Designing a minibinder for a PadR family transcriptional regulator

The target is a PadR family transcriptional regulator from the Terrabacteria group.

Target sequence: MTTKILKLTPLTEATYYTLLALNEPLHGYGIIKKVEEMTSGRLILAAGTLYGVLTSLQKYQLIELDHEEEDNKKKKVYRITPLGRDLLDYELRRLEEMVANGKRGVSK

Starting binder sequence: SEEEFDEEEFREILKEINDEDKKIMFQFMWNALQDAEDPEQREEIRKEFIKFIKEVREKLKKDKDKKQ

Structure prediction before any mutation:
């Protein structure tokens, strides 16, 4: 994983959950719905926020276009790339460290 | 309950946008609005869509003022 990709960490929750949702191919609303479901309603992505996240993730090749749906809407369907999955794994390790340290501090 | 944006209005507003990146964003938001199944999510996307249109129109007004 390159230095440019590592500079994207720490990820915002919007970016983290968008990448995670795209373990399956999804279009814009599908991502919003999936992120809401994963977070039990806590995180509801604004469409503009998601657009910015998707644009950035495509720029760094962390996601890619899976296909465009055949309906008249020209709806783009995205999916995570292997590089995007590597970034998720890196970020997860960082969060695991934070959780472990937090448990020691909070349990007191 | 709604200012509905039908396809004709969508296309008219799309013609007003002179920035290609903003056109793509407008299309993205339109698709999300059409796909929204949950009424609460649909309403939030709709409010955001209206706000975006207002911002585009304000930018066009500023560009017009700069030519004076």
């Amino acid at each position: 994983m390159t230095t440019k990709i590592l500079k994207l960490t720490p990820l915002t929750e919007a970016t983290y959950y968008t990448l995670l949702a795209l373990n399956e191919p999804l279009h814009g609303y599908g991502i919003i719905k999936k992120v809401e479901e994963m977070t039990s309603g806590r995180l509801i992505l604004a469409a503009g926020t998601l657009y910015g996240v998707l644009t950035s993730l495509q720029k760094y090749q962390l996601i890619e276009l899976d296909h465009e749906e055949e309906d008249n809407k020209k709806k783009k369907v995205y999916r995570i790339t292997p590089l995007g999955r590597d970034l998720l794994d890196y970020e997860l390790r960082r969060l695991e460290e934070m959780v472990a340290n937090g448990k020691r501090g909070v349990s007191k | 309950s709604e200012e509905e944006f039908d396809e004709e209005e969508f296309r008219e507003i799309l013609k007003e946008i002179n920035d290609e990146d903003k056109k793509i964003m407008f299309q993205f938001m339109w698709n999300a609005l059409q796909d929204a199944e949950d009424p609460e999510q649909r309403e939030e996307i709709r409010k955001e869509f209206i706000k975006f249109i207002k911002e585009v129109r304000e930018k066009l007004k500023k560009d017009k003022d700069k030519k004076q």

All structures and binding outcomes here are predictions from computer models, and none has been measured.

1. The starting binder is our parent sequence, and the first candidate applies p.Phe28Ala, p.Asp35Asn and p.Glu48Asp to it. Phe28 lies against target Gly28, Ala47, Leu50, Tyr51 and Leu54. Asp35 forms a salt bridge with target Lys75, and Glu48 hydrogen-bonds to the backbone of target Ala47 and Gly48. Would these mutations tighten or loosen the predicted grip? Result: Loosen it greatly. The model cannot place this binder reliably. Removing a ring, a charge and some reach could each contribute.

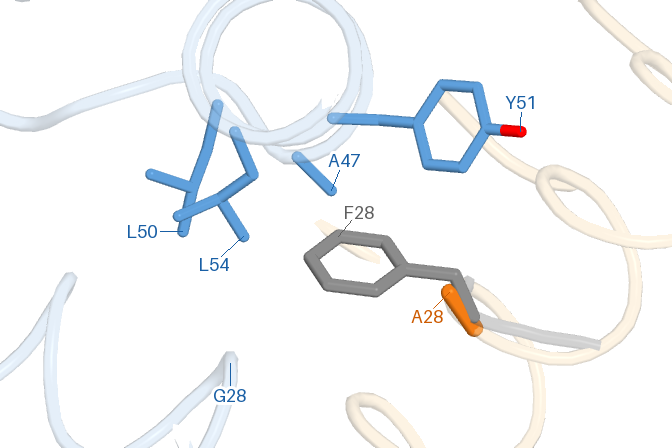
The p.Phe28Ala mutation on the parent's pose near target Ala47, Leu50 and Tyr51, with the old side chain gray, the new one orange and target residues blue. In every panel, a dashed line is a polar contact in that particular model; the text goes by what most predictions agree on, which may be fewer bonds.

2. Binder Glu44, in helix 3, has no lasting contact with the target. Would the p.Glu44Ile candidate be preferred over the parent sequence? Result: No, neither is predicted to bind better. The new isoleucine meets the target's own Ile44, but this nonpolar contact apparently adds little, and the mutation is dropped.

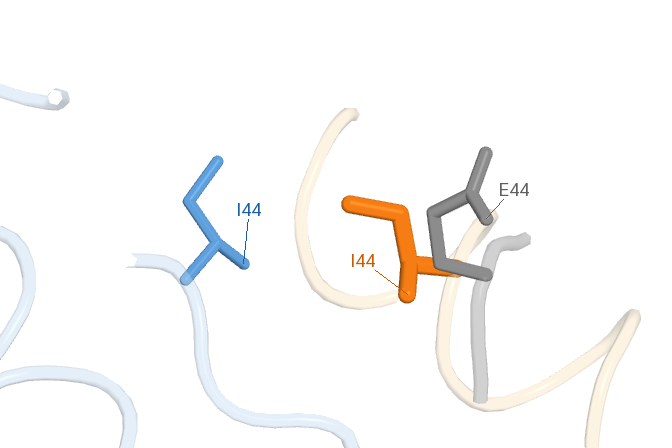
The p.Glu44Ile mutation beside target Ile44.

3. Now consider p.Asn31Glu, p.Ala36Met and p.Gln41Glu. Asn31 only brushes target Lys73, Lys74 and Lys75. Ala36, in a loop, rests against target Tyr29, while Gln41 hydrogen-bonds to target Tyr29 and Glu36. Is this set an upgrade for binding? Result: No, it is a large predicted downgrade, with no dependable bound structure. Methionine may crowd the loop, or the binder's Glu41 may repel target Glu36.

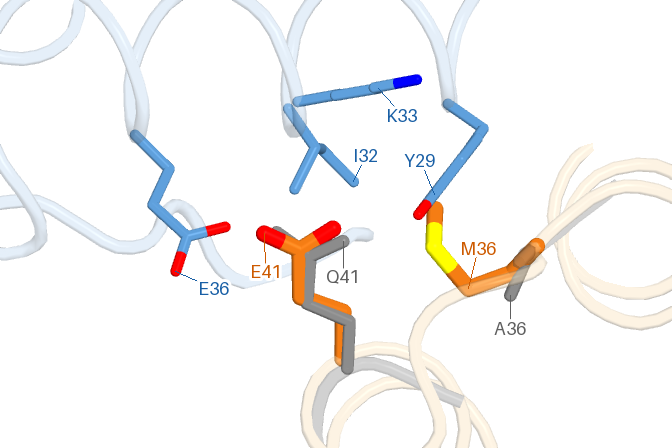
The p.Gln41Glu and p.Ala36Met mutations on the parent's pose near target Tyr29, Lys33 and Glu36.

4. Take p.Gln27Ile with p.Gln41Leu. Gln27, in helix 2, grazes target Lys73, and Gln41, in helix 3, has its hydrogen bonds to target Tyr29 and Glu36. Does the pair bring about stronger binding? Result: Yes, stronger binding is predicted, and this becomes the parent sequence. Leu41 nestles among target Tyr29, Lys33, Glu36 and Ile44, while Ile27 makes no lasting contact. Binder Ile45 now reaches target Tyr29, although binder Glu37 loses its backbone hydrogen bond to that residue. Leucine probably suits the ring and the carbon stretches of these side chains, but neither mutation is tested alone.

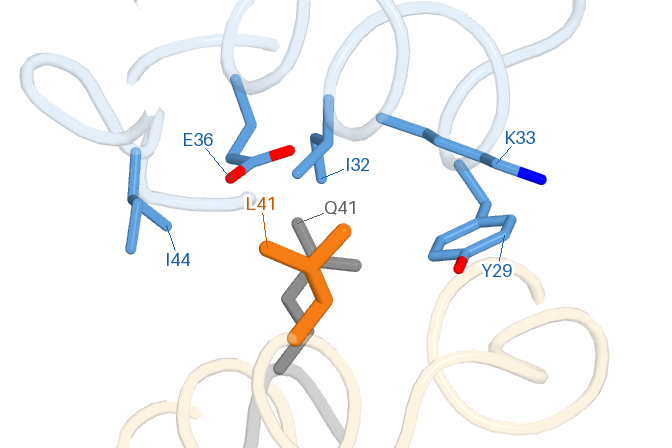
The p.Gln41Leu mutation among target Tyr29, Lys33, Glu36 and Ile44.

5. Binder Glu48 leans on target Ala46 and Ala47 and hydrogen-bonds to the backbone of target Ala47 and Gly48. Should p.Glu48Ala bind worse than the parent sequence? Result: Yes, far worse in the model, which finds no trustworthy placement. The carboxylate probably caps exposed backbone NH groups at the start of a target helix, something alanine cannot do.

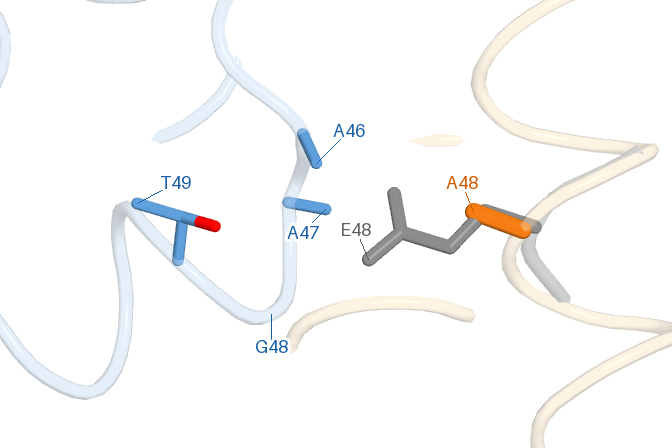
The p.Glu48Ala mutation on the parent's pose near target Ala46, Ala47 and Gly48.

6. Binder Asn31 lightly touches target Lys73, and Ala36 sits against target Tyr29. Would p.Asn31Gln with p.Ala36Gln tighten or loosen the grip? Result: Loosen it sharply, by prediction, leaving the binding position uncertain. As with methionine earlier, a longer side chain at binder position 36 may not fit, though position 31 changes in both candidates too.

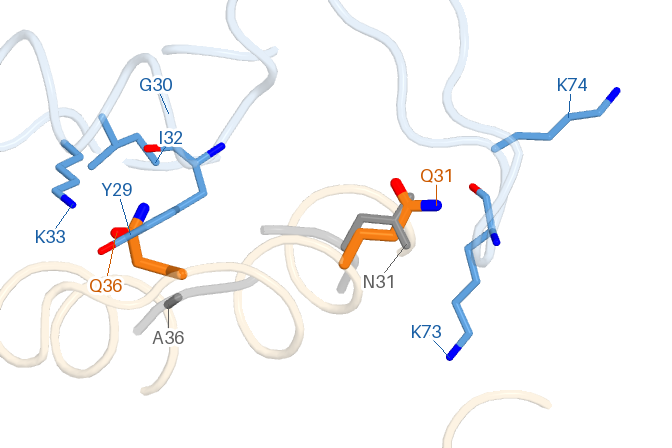
The p.Asn31Gln and p.Ala36Gln mutations on the parent's pose near target Tyr29, Lys33 and Lys73.

7. In binder helix 2, Ile24 contacts target Tyr51, and Phe28 covers the patch around target Leu50, Tyr51 and Leu54. Would a candidate with p.Ile24Val and p.Phe28Leu be preferred? Result: No, the parent sequence is expected to bind much better. The candidate has no convincing docked arrangement. Both replacements are hydrophobic but smaller, so they may leave the patch poorly filled.

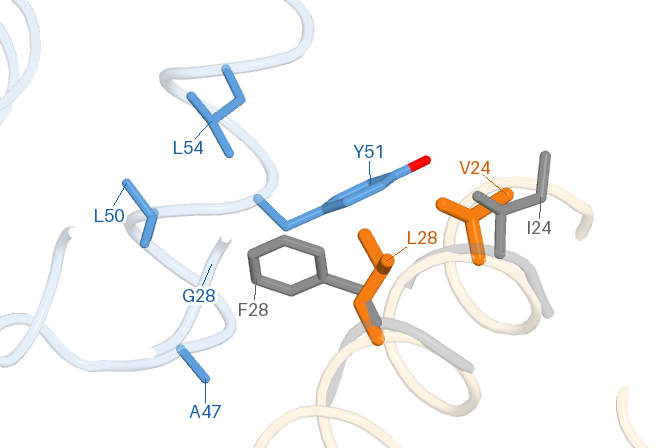
The p.Phe28Leu and p.Ile24Val mutations on the parent's pose near target Leu50, Tyr51 and Leu54.

8. Binder Asp21 skims target Tyr51, while Leu41 lies among target Tyr29, Lys33, Glu36 and Ile44. Is p.Asp21Tyr with p.Leu41Asp an upgrade? Result: No, it is a predicted downgrade. Tyr21 gains packing and a backbone hydrogen bond with target Tyr51. Asp41 hydrogen-bonds to target Tyr29 and pairs with target Lys33, but sits near the like charge of target Glu36. Binder Glu37 also stops resting on target Tyr29. Repulsion and lost packing plausibly outweigh the new bonds.

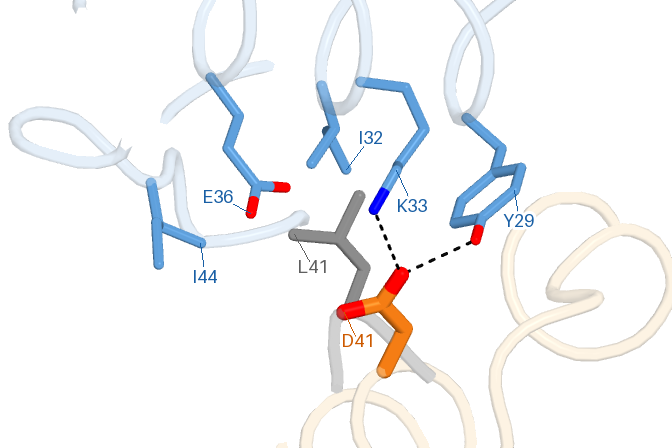
The p.Leu41Asp mutation among target Tyr29, Lys33 and Glu36.

9. The p.Phe28Tyr mutation adds a hydroxyl to the binder ring that contacts target Gly28, Ala47, Leu50, Tyr51 and Leu54. Does stronger binding follow? Result: No, predicted binding weakens greatly, and no reliable complex emerges. This largely nonpolar site probably lacks room or a hydrogen-bond partner for the hydroxyl.

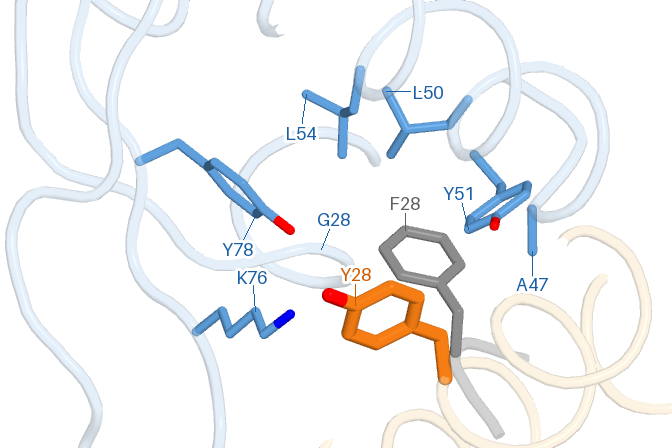
The p.Phe28Tyr mutation on the parent's pose near target Leu50, Tyr51, Leu54 and Tyr78.

10. Binder Met25 lies along target Gly48 and Tyr51, and Leu41 adjoins target Tyr29 and Glu36. Should p.Met25Phe with p.Leu41Glu bind worse than the parent sequence? Result: Yes, it is predicted to be much worse, with its placement unresolved. An acid near target Glu36 is again a suspect, but a rigid ring at binder position 25 could also fit badly.

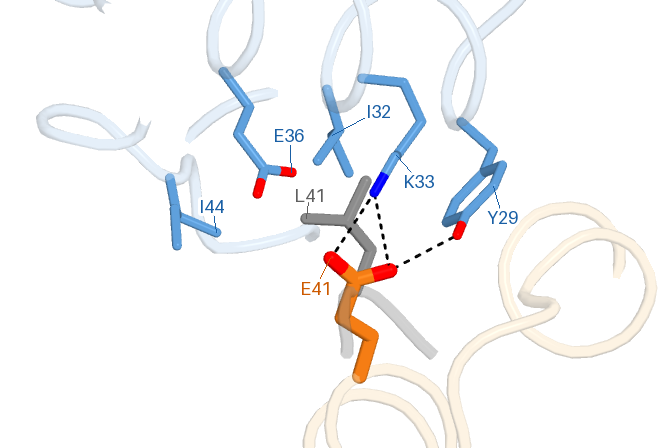
The p.Leu41Glu mutation near target Tyr29, Lys33 and Glu36.

11. Consider p.Phe28Tyr, p.Leu41Tyr and p.Ile45Phe together. Phe28 occupies the patch by target Leu50, Leu41 touches target Tyr29 and its neighbors, and Ile45 contacts target Tyr29 and Ile32. Would these rings tighten or loosen the grip? Result: Loosen it severely in the model, which settles on no arrangement. Since p.Phe28Tyr is very damaging alone, we learn little about the other two mutations.

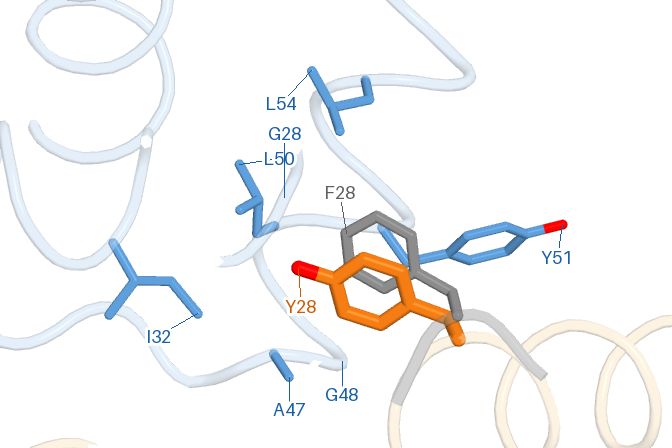
The p.Phe28Tyr mutation on the parent's pose near target Ala47, Leu50 and Tyr51.

12. Binder Asp21 is at the edge of target Tyr51, and Glu48 bonds to the backbone of target Ala47 and Gly48. Would p.Asp21Phe with p.Glu48Lys be preferred? Result: No, the parent sequence is predicted to bind far better, and the candidate cannot be positioned with confidence. Lysine cannot accept those hydrogen bonds, which may suffice to explain the loss, whatever Phe21 does.

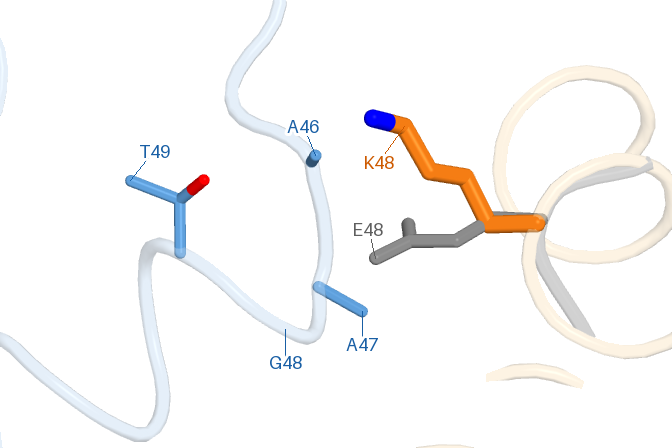
The p.Glu48Lys mutation on the parent's pose near target Ala46, Ala47 and Gly48.

13. Stay with binder Glu48 and its bonds to the backbone of target Ala47 and Gly48. Is p.Glu48Tyr an upgrade? Result: No, it is a steep computed downgrade, without a dependable binding mode. A bulky, neutral phenol seems a poor substitute for a carboxylate that can accept several hydrogen bonds in a small space.

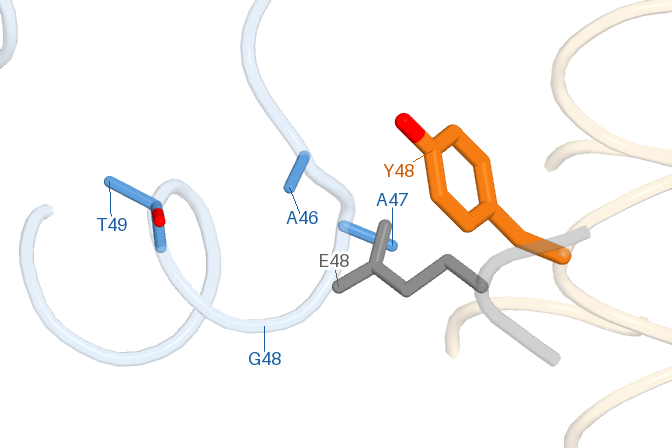
The p.Glu48Tyr mutation near target Ala46, Ala47 and Gly48.

14. This candidate combines p.Phe28Glu, p.Leu41Tyr and p.Glu44Ile. Phe28 faces target Leu50 and Leu54, Leu41 lies by target Tyr29, and Glu44 has no regular partner. Does stronger binding follow? Result: No, predicted binding is far weaker, and the docking is uncertain. Burying a charge in the nonpolar patch is a likely cause, though Tyr41 may contribute. The p.Glu44Ile mutation made little difference alone in the starting binder.

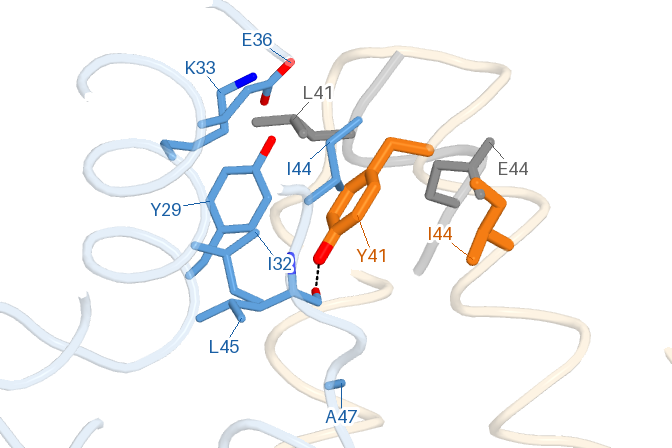
The p.Leu41Tyr and p.Glu44Ile mutations near target Tyr29, Glu36 and Ile44.

15. Binder Asp21 has slight contact with target Tyr51, and Leu41 fits between target Tyr29, Lys33, Glu36 and Ile44. Should p.Asp21Phe with p.Leu41Met bind worse? Result: Yes, it is expected to bind far worse, with no secure placement. The contacts do not explain so large a loss, since methionine is also nonpolar and the candidate with Tyr21 still docks.

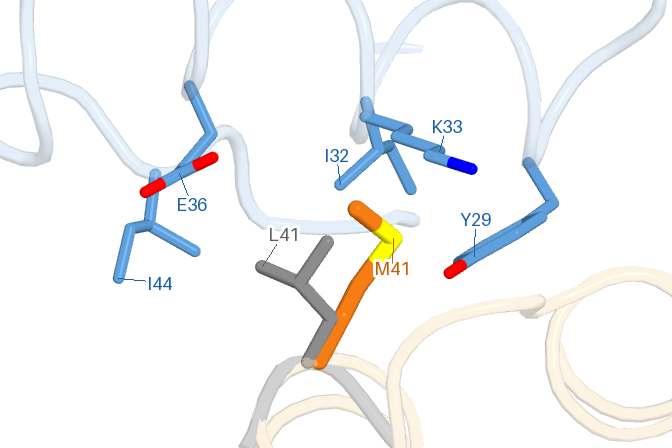
The p.Leu41Met mutation on the parent's pose near target Tyr29, Lys33 and Ile44.

16. In the binder loop, Glu37 rests on target Tyr29 and forms a salt bridge with target Lys33. Would p.Glu37Asp tighten or loosen the grip? Result: Tighten it, the model predicts, giving a new parent sequence. Asp37 keeps the salt bridge, restores the backbone hydrogen bond to target Tyr29 and adds another hydrogen bond to it. The shorter side chain probably holds the same charge where it can serve both partners.

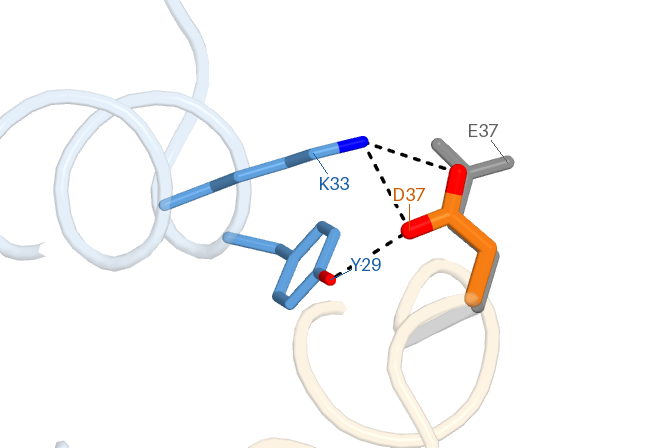
The p.Glu37Asp mutation beside target Tyr29 and Lys33.

17. Consider p.Phe28Ser, p.Ala32Met and p.Asp35Met. Phe28 covers the patch by target Leu50, and Ala32 touches target Tyr29. Asp35 hydrogen-bonds to target His27 and pairs with target Lys75. Would this candidate be preferred? Result: No, the parent sequence is predicted to bind much better, and no credible complex forms. Losing the ring could be enough, though the missing acid and the added bulk may also matter.

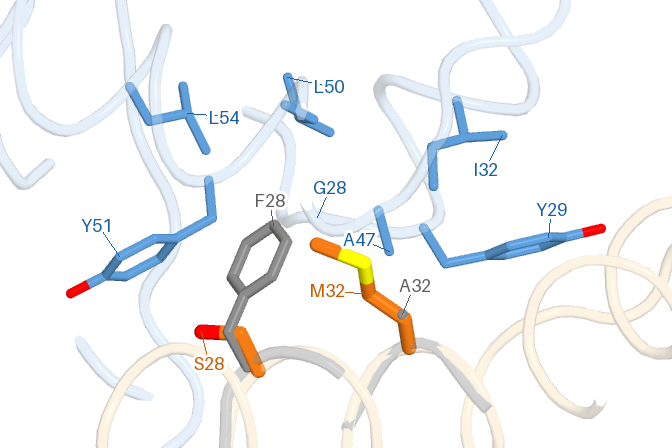
The p.Phe28Ser and p.Ala32Met mutations on the parent's pose near target Tyr29, Leu50 and Tyr51.

18. In binder helix 2, Met25 contacts target Tyr51, Met29 just reaches target Ala47, and Ala32 touches target Tyr29. Is the combination of p.Met25Lys, p.Met29Ile and p.Ala32Val an upgrade? Result: Yes, it is a predicted upgrade and becomes the parent sequence. Lys25 lies along target Gly48 and Tyr51, Ile29 settles against target Ala47, and Val32 contacts target Gly28, Tyr29 and Ala47. Compact branched side chains likely fill space beside these small target residues, but no single mutation can take the credit.

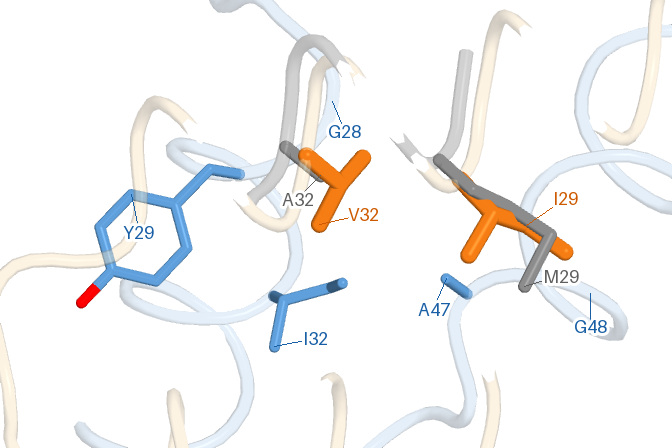
The p.Ala32Val and p.Met29Ile mutations near target Gly28, Tyr29 and Ala47.

19. Binder Glu58, in helix 3, makes no persistent contact with the target. Does p.Glu58Ala bring about stronger binding? Result: No, predicted binding roughly matches the parent sequence, which we keep. Alanine makes no lasting contact either, so the position appears to lie outside the interface.

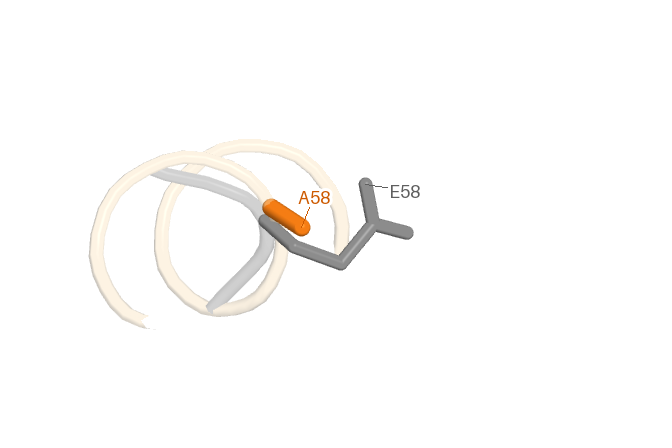
The p.Glu58Ala mutation, with no target residue close enough to be drawn.

The best design is candidate 18, carrying p.Met25Lys, p.Gln27Ile, p.Met29Ile, p.Ala32Val, p.Glu37Asp and p.Gln41Leu. Its interface is modelled with confidence, and it is predicted to bind far better than the starting binder.

Final binder sequence: SEEEFDEEEFREILKEINDEDKKIKFIFIWNVLQDADDPELREEIRKEFIKFIKEVREKLKKDKDKKQ

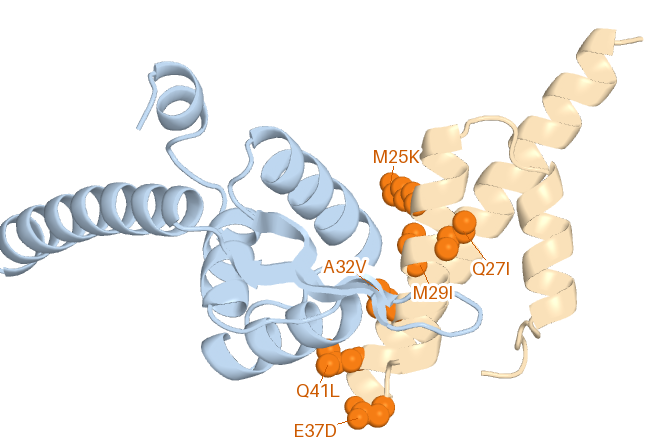
The whole final complex, with the target pale blue, the binder pale orange and side chains that differ from the start as orange spheres.

So what does this target want? The predictions favor two binder anchors: Phe28 on the patch around target Leu50, Tyr51 and Leu54, and Glu48 at the backbone of target Ala47 and Gly48. Every candidate that replaces either fares far worse, including the single mutations p.Phe28Tyr, p.Glu48Ala and p.Glu48Tyr.

Around target Tyr29 and Ala47, the predictions favor modestly sized nonpolar side chains: binder Ile29, Val32, Ala36, Leu41 and Ile45. Binder Asp21, Ile24 and Lys25 flank target Tyr51. Short acids suit the target's lysines, with Asp37 pairing with Lys33 and Asp35 with Lys75. On the weaker evidence of combined mutations, the predictions argue against an acid at binder position 41, long side chains at 36 and aromatic rings at 21.